# Nanobody edits against an acyl-CoA thioesterase

The target is an acyl-CoA thioesterase from an unclassified bacterium, and the binder is a nanobody. Residues are numbered sequentially along each chain shown.

Target sequence: MISYTFSTKVFYKDIDKMGIVYYSRYLEFFEQARTETLNNINLKIKNLEILGFYLPVIKVECTYLKSVRLEDIINIKCRIFSIPKSKLRFDYDVYKNDEKVKVASGFTEHAFLNIKKNKPVKPPTSLLNKIKAYF

Starting nanobody: QVQLQESGGGLVQPGGSLRLSCAASGSPISRYLTGWYRQPPGKQREWVATIFPSGTTNYADSVKGRFAISRDNAKNTVYLQMNDLKPEDTAVYYCNALYAFRLSWGQGTQVTVSS

Predicted structure:
Amino acid sequence: MISYTFSTKVFYKDIDKMGIVYYSRYLEFFEQARTETLNNINLKIKNLEILGFYLPVIKVECTYLKSVRLEDIINIKCRIFSIPKSKLRFDYDVYKNDEKVKVASGFTEHAFLNIKKNKPVKPPTSLLNKIKAYF
Amino acid sequence: QVQLQESGGGLVQPGGSLRLSCAASGSPISRYLTGWYRQPPGKQREWVATIFPSGTTNYADSVKGRFAISRDNAKNTVYLQMNDLKPEDTAVYYCNALYAFRLSWGQGTQVTVSS
């Protein structure tokens, strides 16, 4: 499996009028975490784009467990549990207090799209080879 | 849903240049995967170039080094600069925009390259 933890601090832009992280901000935290996870395995999204592949998000879920407030440091553990067959899935667990308190969880699923055809395709072999090294 | 309008086509001599514009309305073009396609007379539509939301560009082998795709977010417009035009570049040129599997096409603009 692939696992990487991205950490960030909560700022004013992330909170609502009640002083807690606005629910949609978690999806942006997920994006940062998956980008860093792929970078950690030397699989930059920009390189996939150069090869002519686009990875649109086709499904997302987020479960909110506990509030997060201004200047909290959160840890987003991003994992890939399986080698993709048609879709790439990332699972997220969000913590505060040095990973002691789970505050949210969720996942994203991504299709592989060939830019020339504008249609879903199977994962490129170069991506599969990099992911397989961890399984 | 984004609406697209191409412009800038015309008649040009071999070796000449044209700049096509794909003006978008109804949504910011910067969020879309945007491409240029062309349909030569009597042939199927073929891919020419793509620009990603990130700014990454890709080109068909037949146009590499001669064509350049770009985006101006303030004008909500994507361009195709076509240099060193050849008779085989004669086609109706279409732009499209893709977001979340929703694909929009423009109406097309004619480019004719002849002596």

Both the structures and the direction of every change in binding were computed, and none was confirmed by measurement.

## L33I and N58I

With L33I in CDR1 and N58I in CDR2, the mutant was a better predicted binder than the starting design, and both edits were carried forward. Ile33 kept Leu33's contacts with the target's Tyr54 and Ile115. Asn58 had hydrogen-bonded to the backbone of the target's Glu49 and Ile50 and touched Ile115; Ile58 instead lay against Ile50. The backbone of the binder's Ala100 gained a hydrogen bond to Tyr54, while Phe52 lost contact with the target's Phe53 and Tyr54. An apolar partner for Ile50 may have outweighed the lost hydrogen bonds, though the pair was not separated.

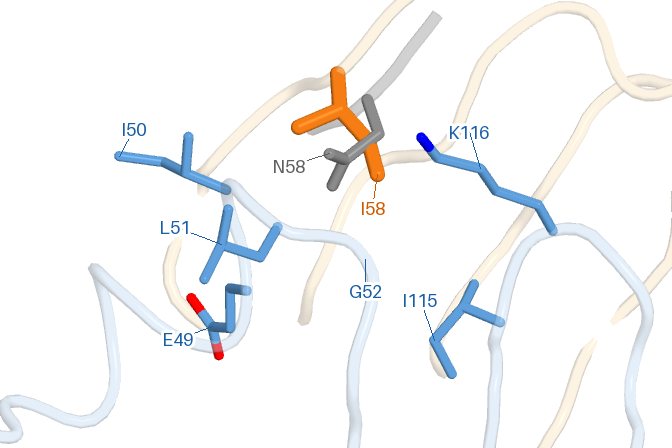
N58I, with the old side chain in gray, the new one in orange and target residues, including Glu49, Ile50 and Ile115, in blue. Each close-up shows one of several predicted models, with close polar atoms joined by dashes; a bond that most other predictions lack is treated as absent in the text.

## S54A and T56N

Combining S54A and T56N, both in CDR2, gave a much poorer predicted binder than the running best, so neither edit was kept. Ser54 and Thr56 had each hydrogen-bonded to the target's Glu49, and Thr56 also rested against it. The new side chains could not be placed reliably. Alanine cannot make a side-chain hydrogen bond, which may account for part of the loss.

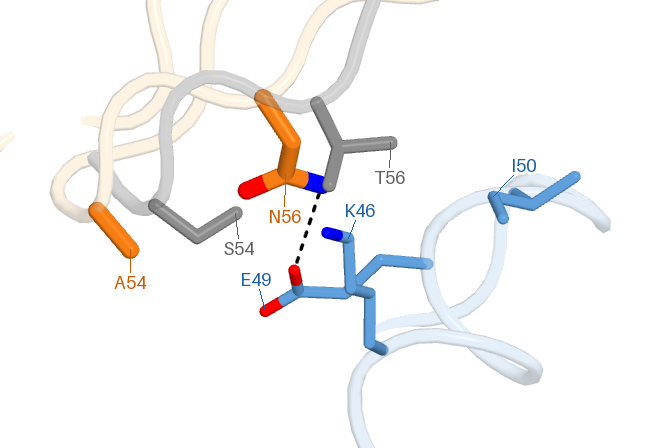
S54A and T56N beside the target's Lys46, Glu49 and Ile50.

## I58L and F101L

Predicted binding was reduced by I58L in CDR2 together with F101L in CDR3, and the running best stood. Leu58 still touched the target's Ile50. Phe101 had reached Pro56, Ile58 and Ala111 of the target; Leu101 kept the first two and lost Ala111. The contacts do not settle which edit did the harm.

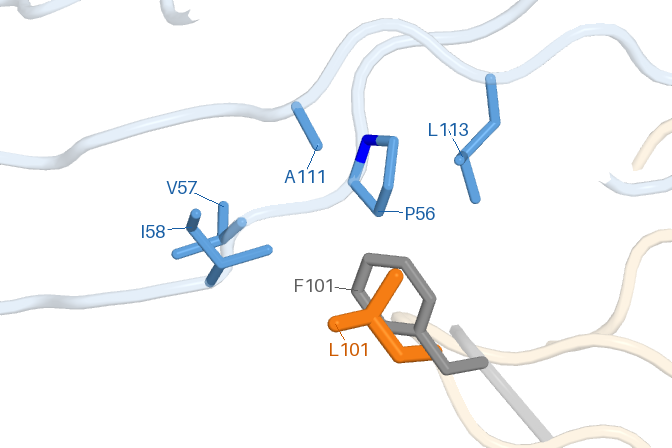
F101L near the target's Pro56, Ile58, Ala111 and Leu113.

## S54N and A100V

The mutant with S54N in CDR2 and A100V in CDR3 was a much poorer predicted binder than the running best, and both edits were dropped. Asn54 preserved the hydrogen bond to the target's Glu49, but Thr56 lost its packing there. At position 100, the backbone hydrogen bond to Tyr54 disappeared, leaving Val100 only marginal contact with Tyr54, Pro56 and Val57. Valine's extra bulk may have disturbed that close approach.

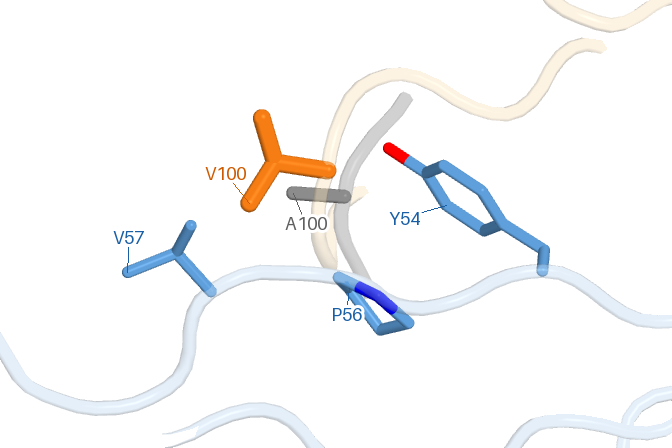
A100V near the target's Tyr54, Pro56 and Val57.

## T50F and T56R

T50F and T56R, both in CDR2, together left predicted binding much reduced, and the running best was retained. Thr50 had touched the target's Ile115, while Thr56 had hydrogen-bonded to Glu49 and lain against it. Neither replacement had a dependable modelled position, so the contacts cannot explain the result.

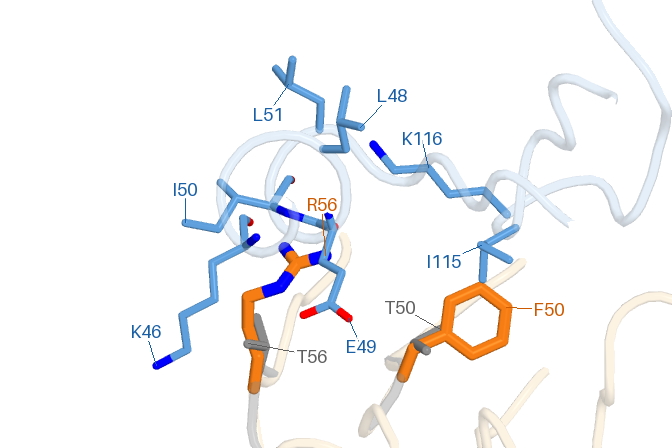
T50F and T56R laid onto the earlier design's pose, near the target's Glu49, Ile50 and Ile115.

## I33E and F52P

Introducing I33E in CDR1 and F52P in CDR2 produced a much poorer predicted binder than the running best; neither edit went forward. Ile33 had sat against the target's Tyr54 and Ile115, and Phe52 against Glu49 and Ile115. The model did not place the substitutes with confidence. A charged glutamate would be expected to suit the largely apolar surroundings of position 33 badly.

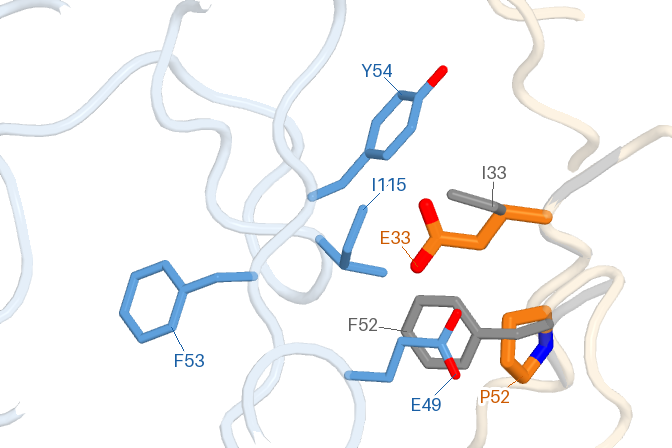
I33E and F52P laid onto the earlier design's pose, near the target's Glu49, Phe53, Tyr54 and Ile115.

## T56S and I58M

For T56S with I58M, two CDR2 edits, predicted binding was much reduced, and the running best remained in place. Thr56 had bonded to and packed against the target's Glu49, and Ile58 had covered Ile50. Both replacements are chemically mild, yet neither was placed reliably. The contacts give no explanation for so large a drop.

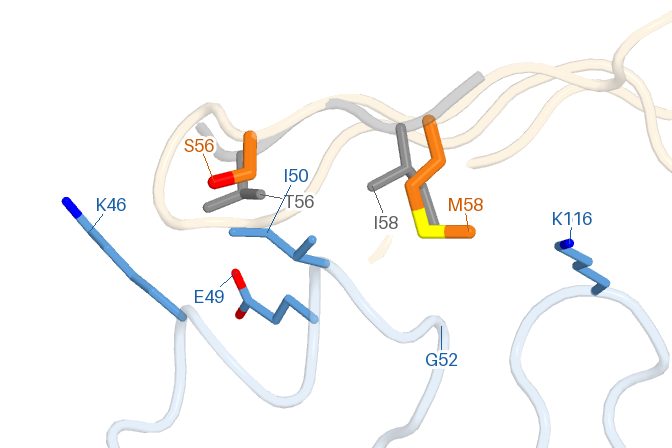
T56S and I58M near the target's Lys46, Glu49 and Ile50.

## I58N and A100W

The mutant pairing I58N in CDR2 with A100W in CDR3 was a much poorer predicted binder than the running best, and it was set aside. Asn58 restored the hydrogen bonds to the backbone of the target's Glu49 and Ile50 but gave up the apolar contact with Ile50. Trp100 lost the backbone hydrogen bond to Tyr54 and packed against Val57 instead. The large tryptophan may simply have been too bulky for this site.

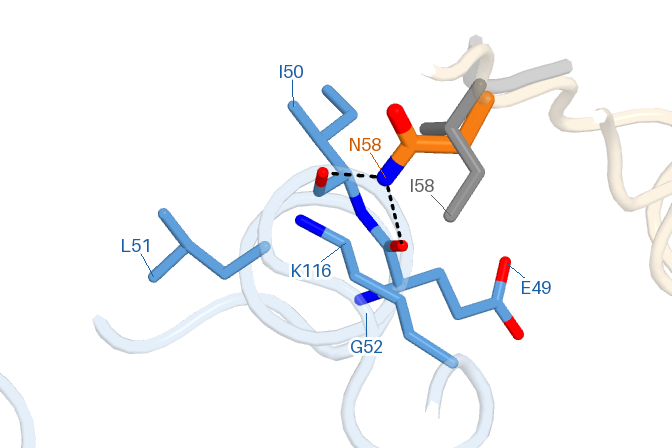
I58N near the target's Glu49, Ile50 and Lys116.

## F52Y and F101I

With F52Y in CDR2 and F101I in CDR3, predicted binding was essentially unchanged, and the running best was kept without these edits. Tyr52 held Phe52's contacts with the target's Glu49 and Ile115 and added hydrogen bonds to the backbone of Glu49 and Phe53. Ile101 kept only Pro56, losing Ile58 and Ala111. Gains at one position may have offset losses at the other.

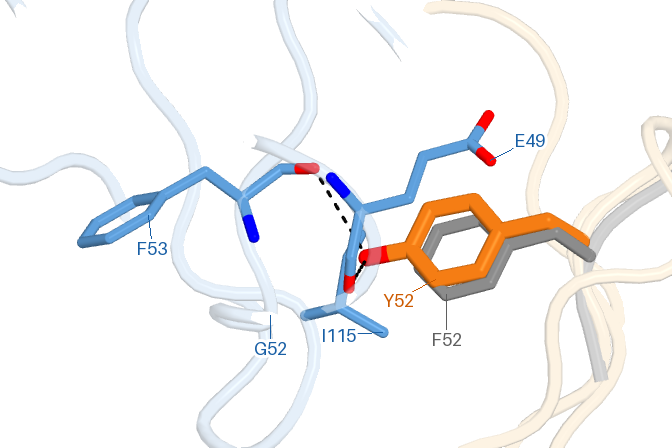
F52Y near the target's Glu49, Gly52, Phe53 and Ile115.

## I33M and S54D

I33M in CDR1 and S54D in CDR2 made a much poorer predicted binder than the running best, which stayed as it was. Before the change, Ile33 had contacted the target's Tyr54 and Ile115, and Ser54 had hydrogen-bonded to Glu49. The new side chains had no trustworthy placement. Aspartate and Glu49 are both acidic, so repulsion between them may have contributed.

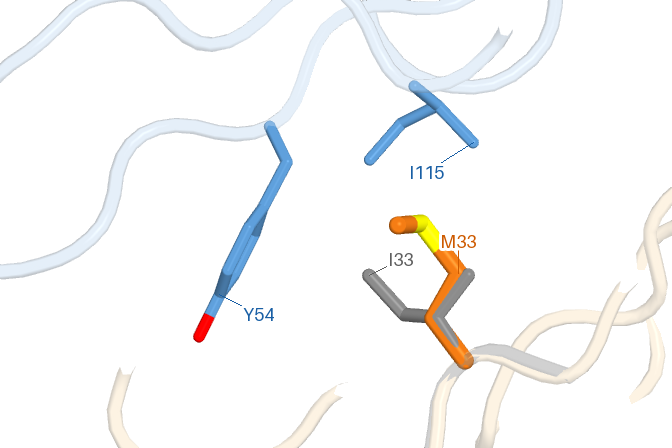
I33M laid onto the earlier design's pose, near the target's Tyr54 and Ile115.

## S54T and I58L

Joining S54T to I58L, both in CDR2, reduced predicted binding, and neither edit was adopted. Thr54 kept the hydrogen bond to the target's Glu49 and also packed against it, while Leu58 still met Ile50. These contacts do not explain the poorer result. Leu58 had also been present in the earlier poorer pair with F101L, a hint against leucine here but not proof.

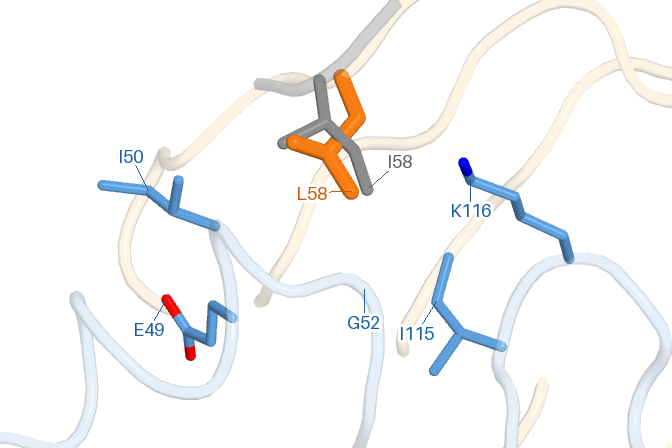
I58L near the target's Glu49, Ile50 and Ile115.

## T56R and L98H

The mutant bearing T56R in CDR2 and L98H in CDR3 was a poorer predicted binder than the running best, and its edits were not retained. Arg56 formed a salt bridge with the target's Glu49. His98 left Tyr54 for Leu113 and Asn118, hydrogen-bonding to the latter; the binder's Tyr37 and Asn96 also gained contacts with Asn118. In exchange, Ser54 lost its hydrogen bond to Glu49, Ala100 its backbone bond to Tyr54, and Phe101 its contact with Pro56. The new polar contacts may not have repaid those losses.

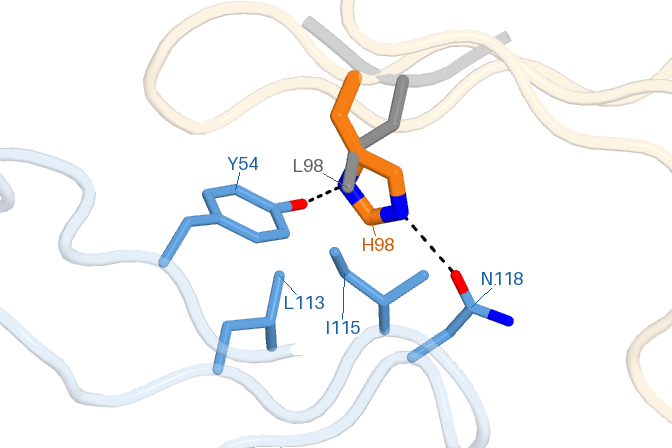
L98H near the target's Tyr54, Leu113, Ile115 and Asn118.

## I33A and T50L

Predicted binding was much reduced when I33A in CDR1 was joined by T50L in CDR2, so the running best did not change. Ala33 still touched the target's Ile115 but no longer reached Tyr54. Leu50 kept Ile115 and added Lys116, and the binder's Leu98 also gained Ile115. Alanine's smaller apolar surface may have left Tyr54 poorly covered.

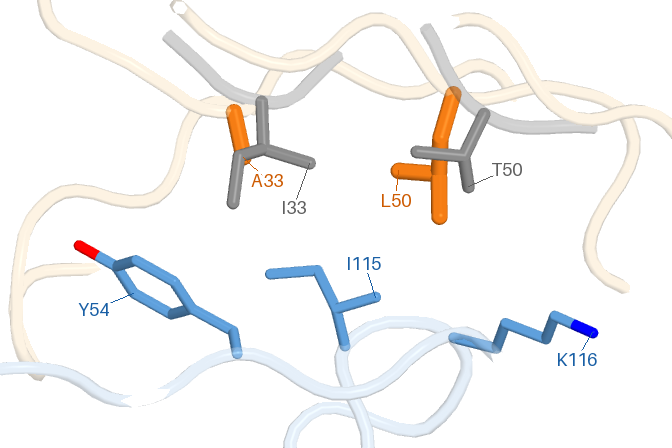
I33A and T50L near the target's Tyr54, Ile115 and Lys116.

## T50S and A100G

Together, T50S in CDR2 and A100G in CDR3 gave a better predicted binder than the running best, and both were carried forward. Ser50 made only slight contact with the target's Ile115, where Thr50 had packed against it. Gly100 preserved the backbone hydrogen bond to Tyr54. No new contact accounts for the gain; smaller side chains may have relieved crowding.

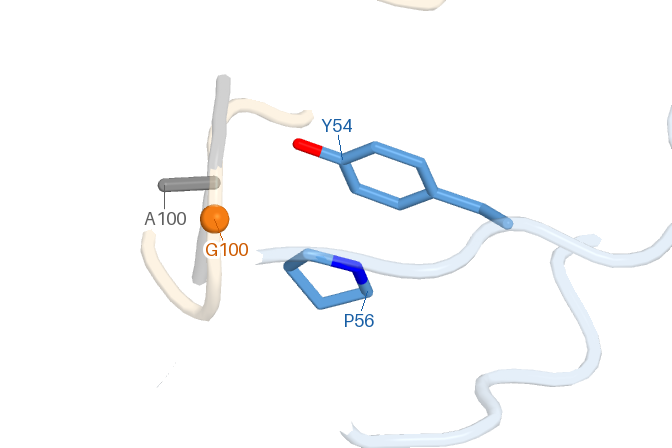
A100G near the target's Tyr54 and Pro56.

## F52Y and T56R

The CDR2 edits F52Y and T56R yielded a poorer predicted binder than the new running best, and neither was kept. Tyr52 retained contact with the target's Glu49 and Ile115 and again hydrogen-bonded to the backbone of Glu49 and Phe53. Arg56 made a salt bridge with Glu49 and touched Lys46 and Ile50. Its closeness to Lys46, another positive charge, may have offset the benefit.

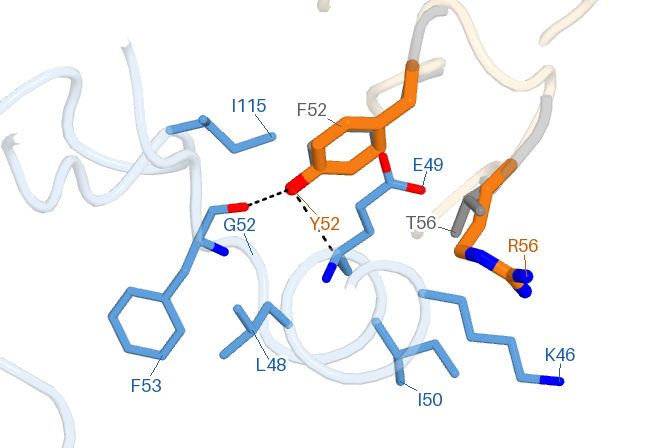
F52Y and T56R near the target's Lys46, Glu49, Phe53 and Ile115.

## F52R and N96Y

With F52R in CDR2 and N96Y in CDR3, the mutant was a much poorer predicted binder than the running best, and both edits were discarded. Phe52 had packed against the target's Glu49 and Ile115, whereas Asn96 had only grazed Asn118. Neither new side chain was placed reliably. Exchanging an apolar aromatic ring for a charged chain beside Ile115 may have been costly.

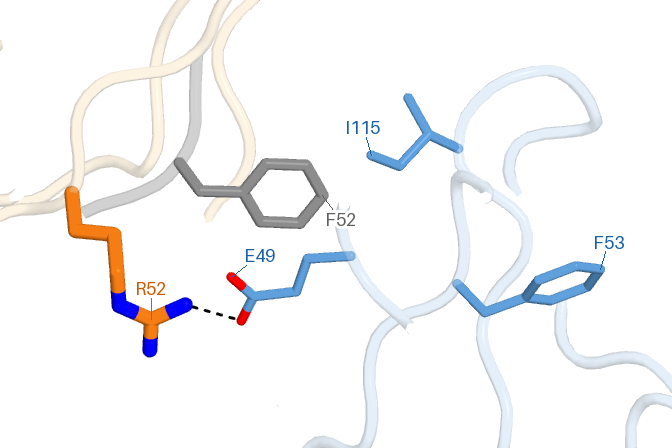
F52R near the target's Glu49, Phe53 and Ile115.

## T57L and F101M

T57L in CDR2 and F101M in CDR3 made the mutant a better predicted binder than the running best, and both edits were adopted. Position 57 had no steady contact with the target before or after. Met101 kept the target's Ile58 and Leu113 but gave up Pro56 and Ala111, while the binder's Tyr37 gained packing against Asn118. The contacts do not clearly explain the improvement, nor show which edit brought it.

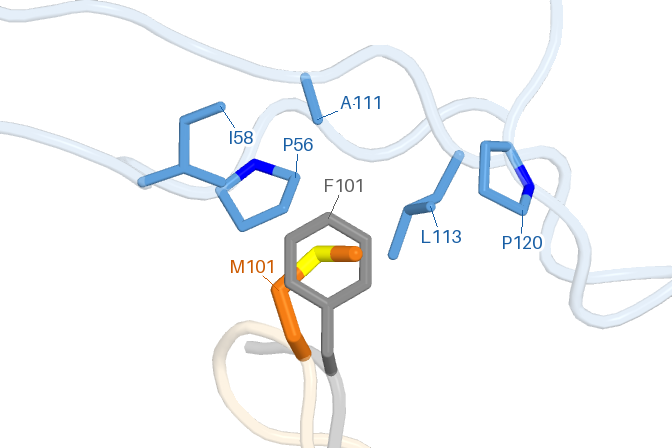
F101M near the target's Pro56, Ile58, Ala111 and Leu113.

## The final design

The last mutant was the overall best, a much better predicted binder than the starting design. It carries L33I, T50S, T57L, N58I, A100G and F101M.

Final nanobody: QVQLQESGGGLVQPGGSLRLSCAASGSPISRYITGWYRQPPGKQREWVASIFPSGTLIYADSVKGRFAISRDNAKNTVYLQMNDLKPEDTAVYYCNALYGMRLSWGQGTQVTVSS

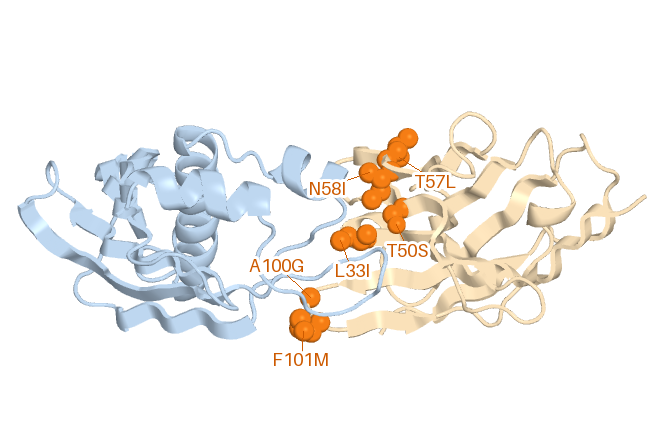
The whole final complex, with the target in pale blue, the binder in pale orange and the side chains that differ from the start as orange spheres.

## What this target wants from a binder

Because edits were made in pairs, these lessons are what the predictions favor, not isolated effects.

Position 33 favors isoleucine against the target's Tyr54 and Ile115; glutamate, methionine and alanine all appeared in much poorer pairs. Position 58 also favors isoleucine, facing Ile50. Being apolar was not enough there, since pairs with leucine or methionine did worse.

Position 52 calls for an aromatic side chain near Glu49 and Ile115. Phenylalanine was kept and tyrosine may be tolerated, but proline and arginine came with large losses. Ser54 and Thr56 serve Glu49 through hydrogen bonds, and no replacement tried at either was in a better pair. Even arginine's salt bridge at 56 brought no predicted gain.

Position 100 should stay small, so that its backbone can bond to Tyr54: glycine was favored, while valine and tryptophan accompanied large losses. Position 50 likewise seems to prefer a small residue. Position 101 accepts apolar side chains, with methionine in the best design, and Leu98 offers apolar contact with Tyr54 and Leu113.

Tyr37, Trp47 and Leu103 were never varied. In the final model, Tyr37 hydrogen-bonds to Ile115's backbone and to Asn118, Trp47 covers Lys116, and Leu103 meets Asn118, so keeping them is the cautious choice. The main things to avoid are charge at positions 33 and 52, acid beside Glu49, and bulk at position 100.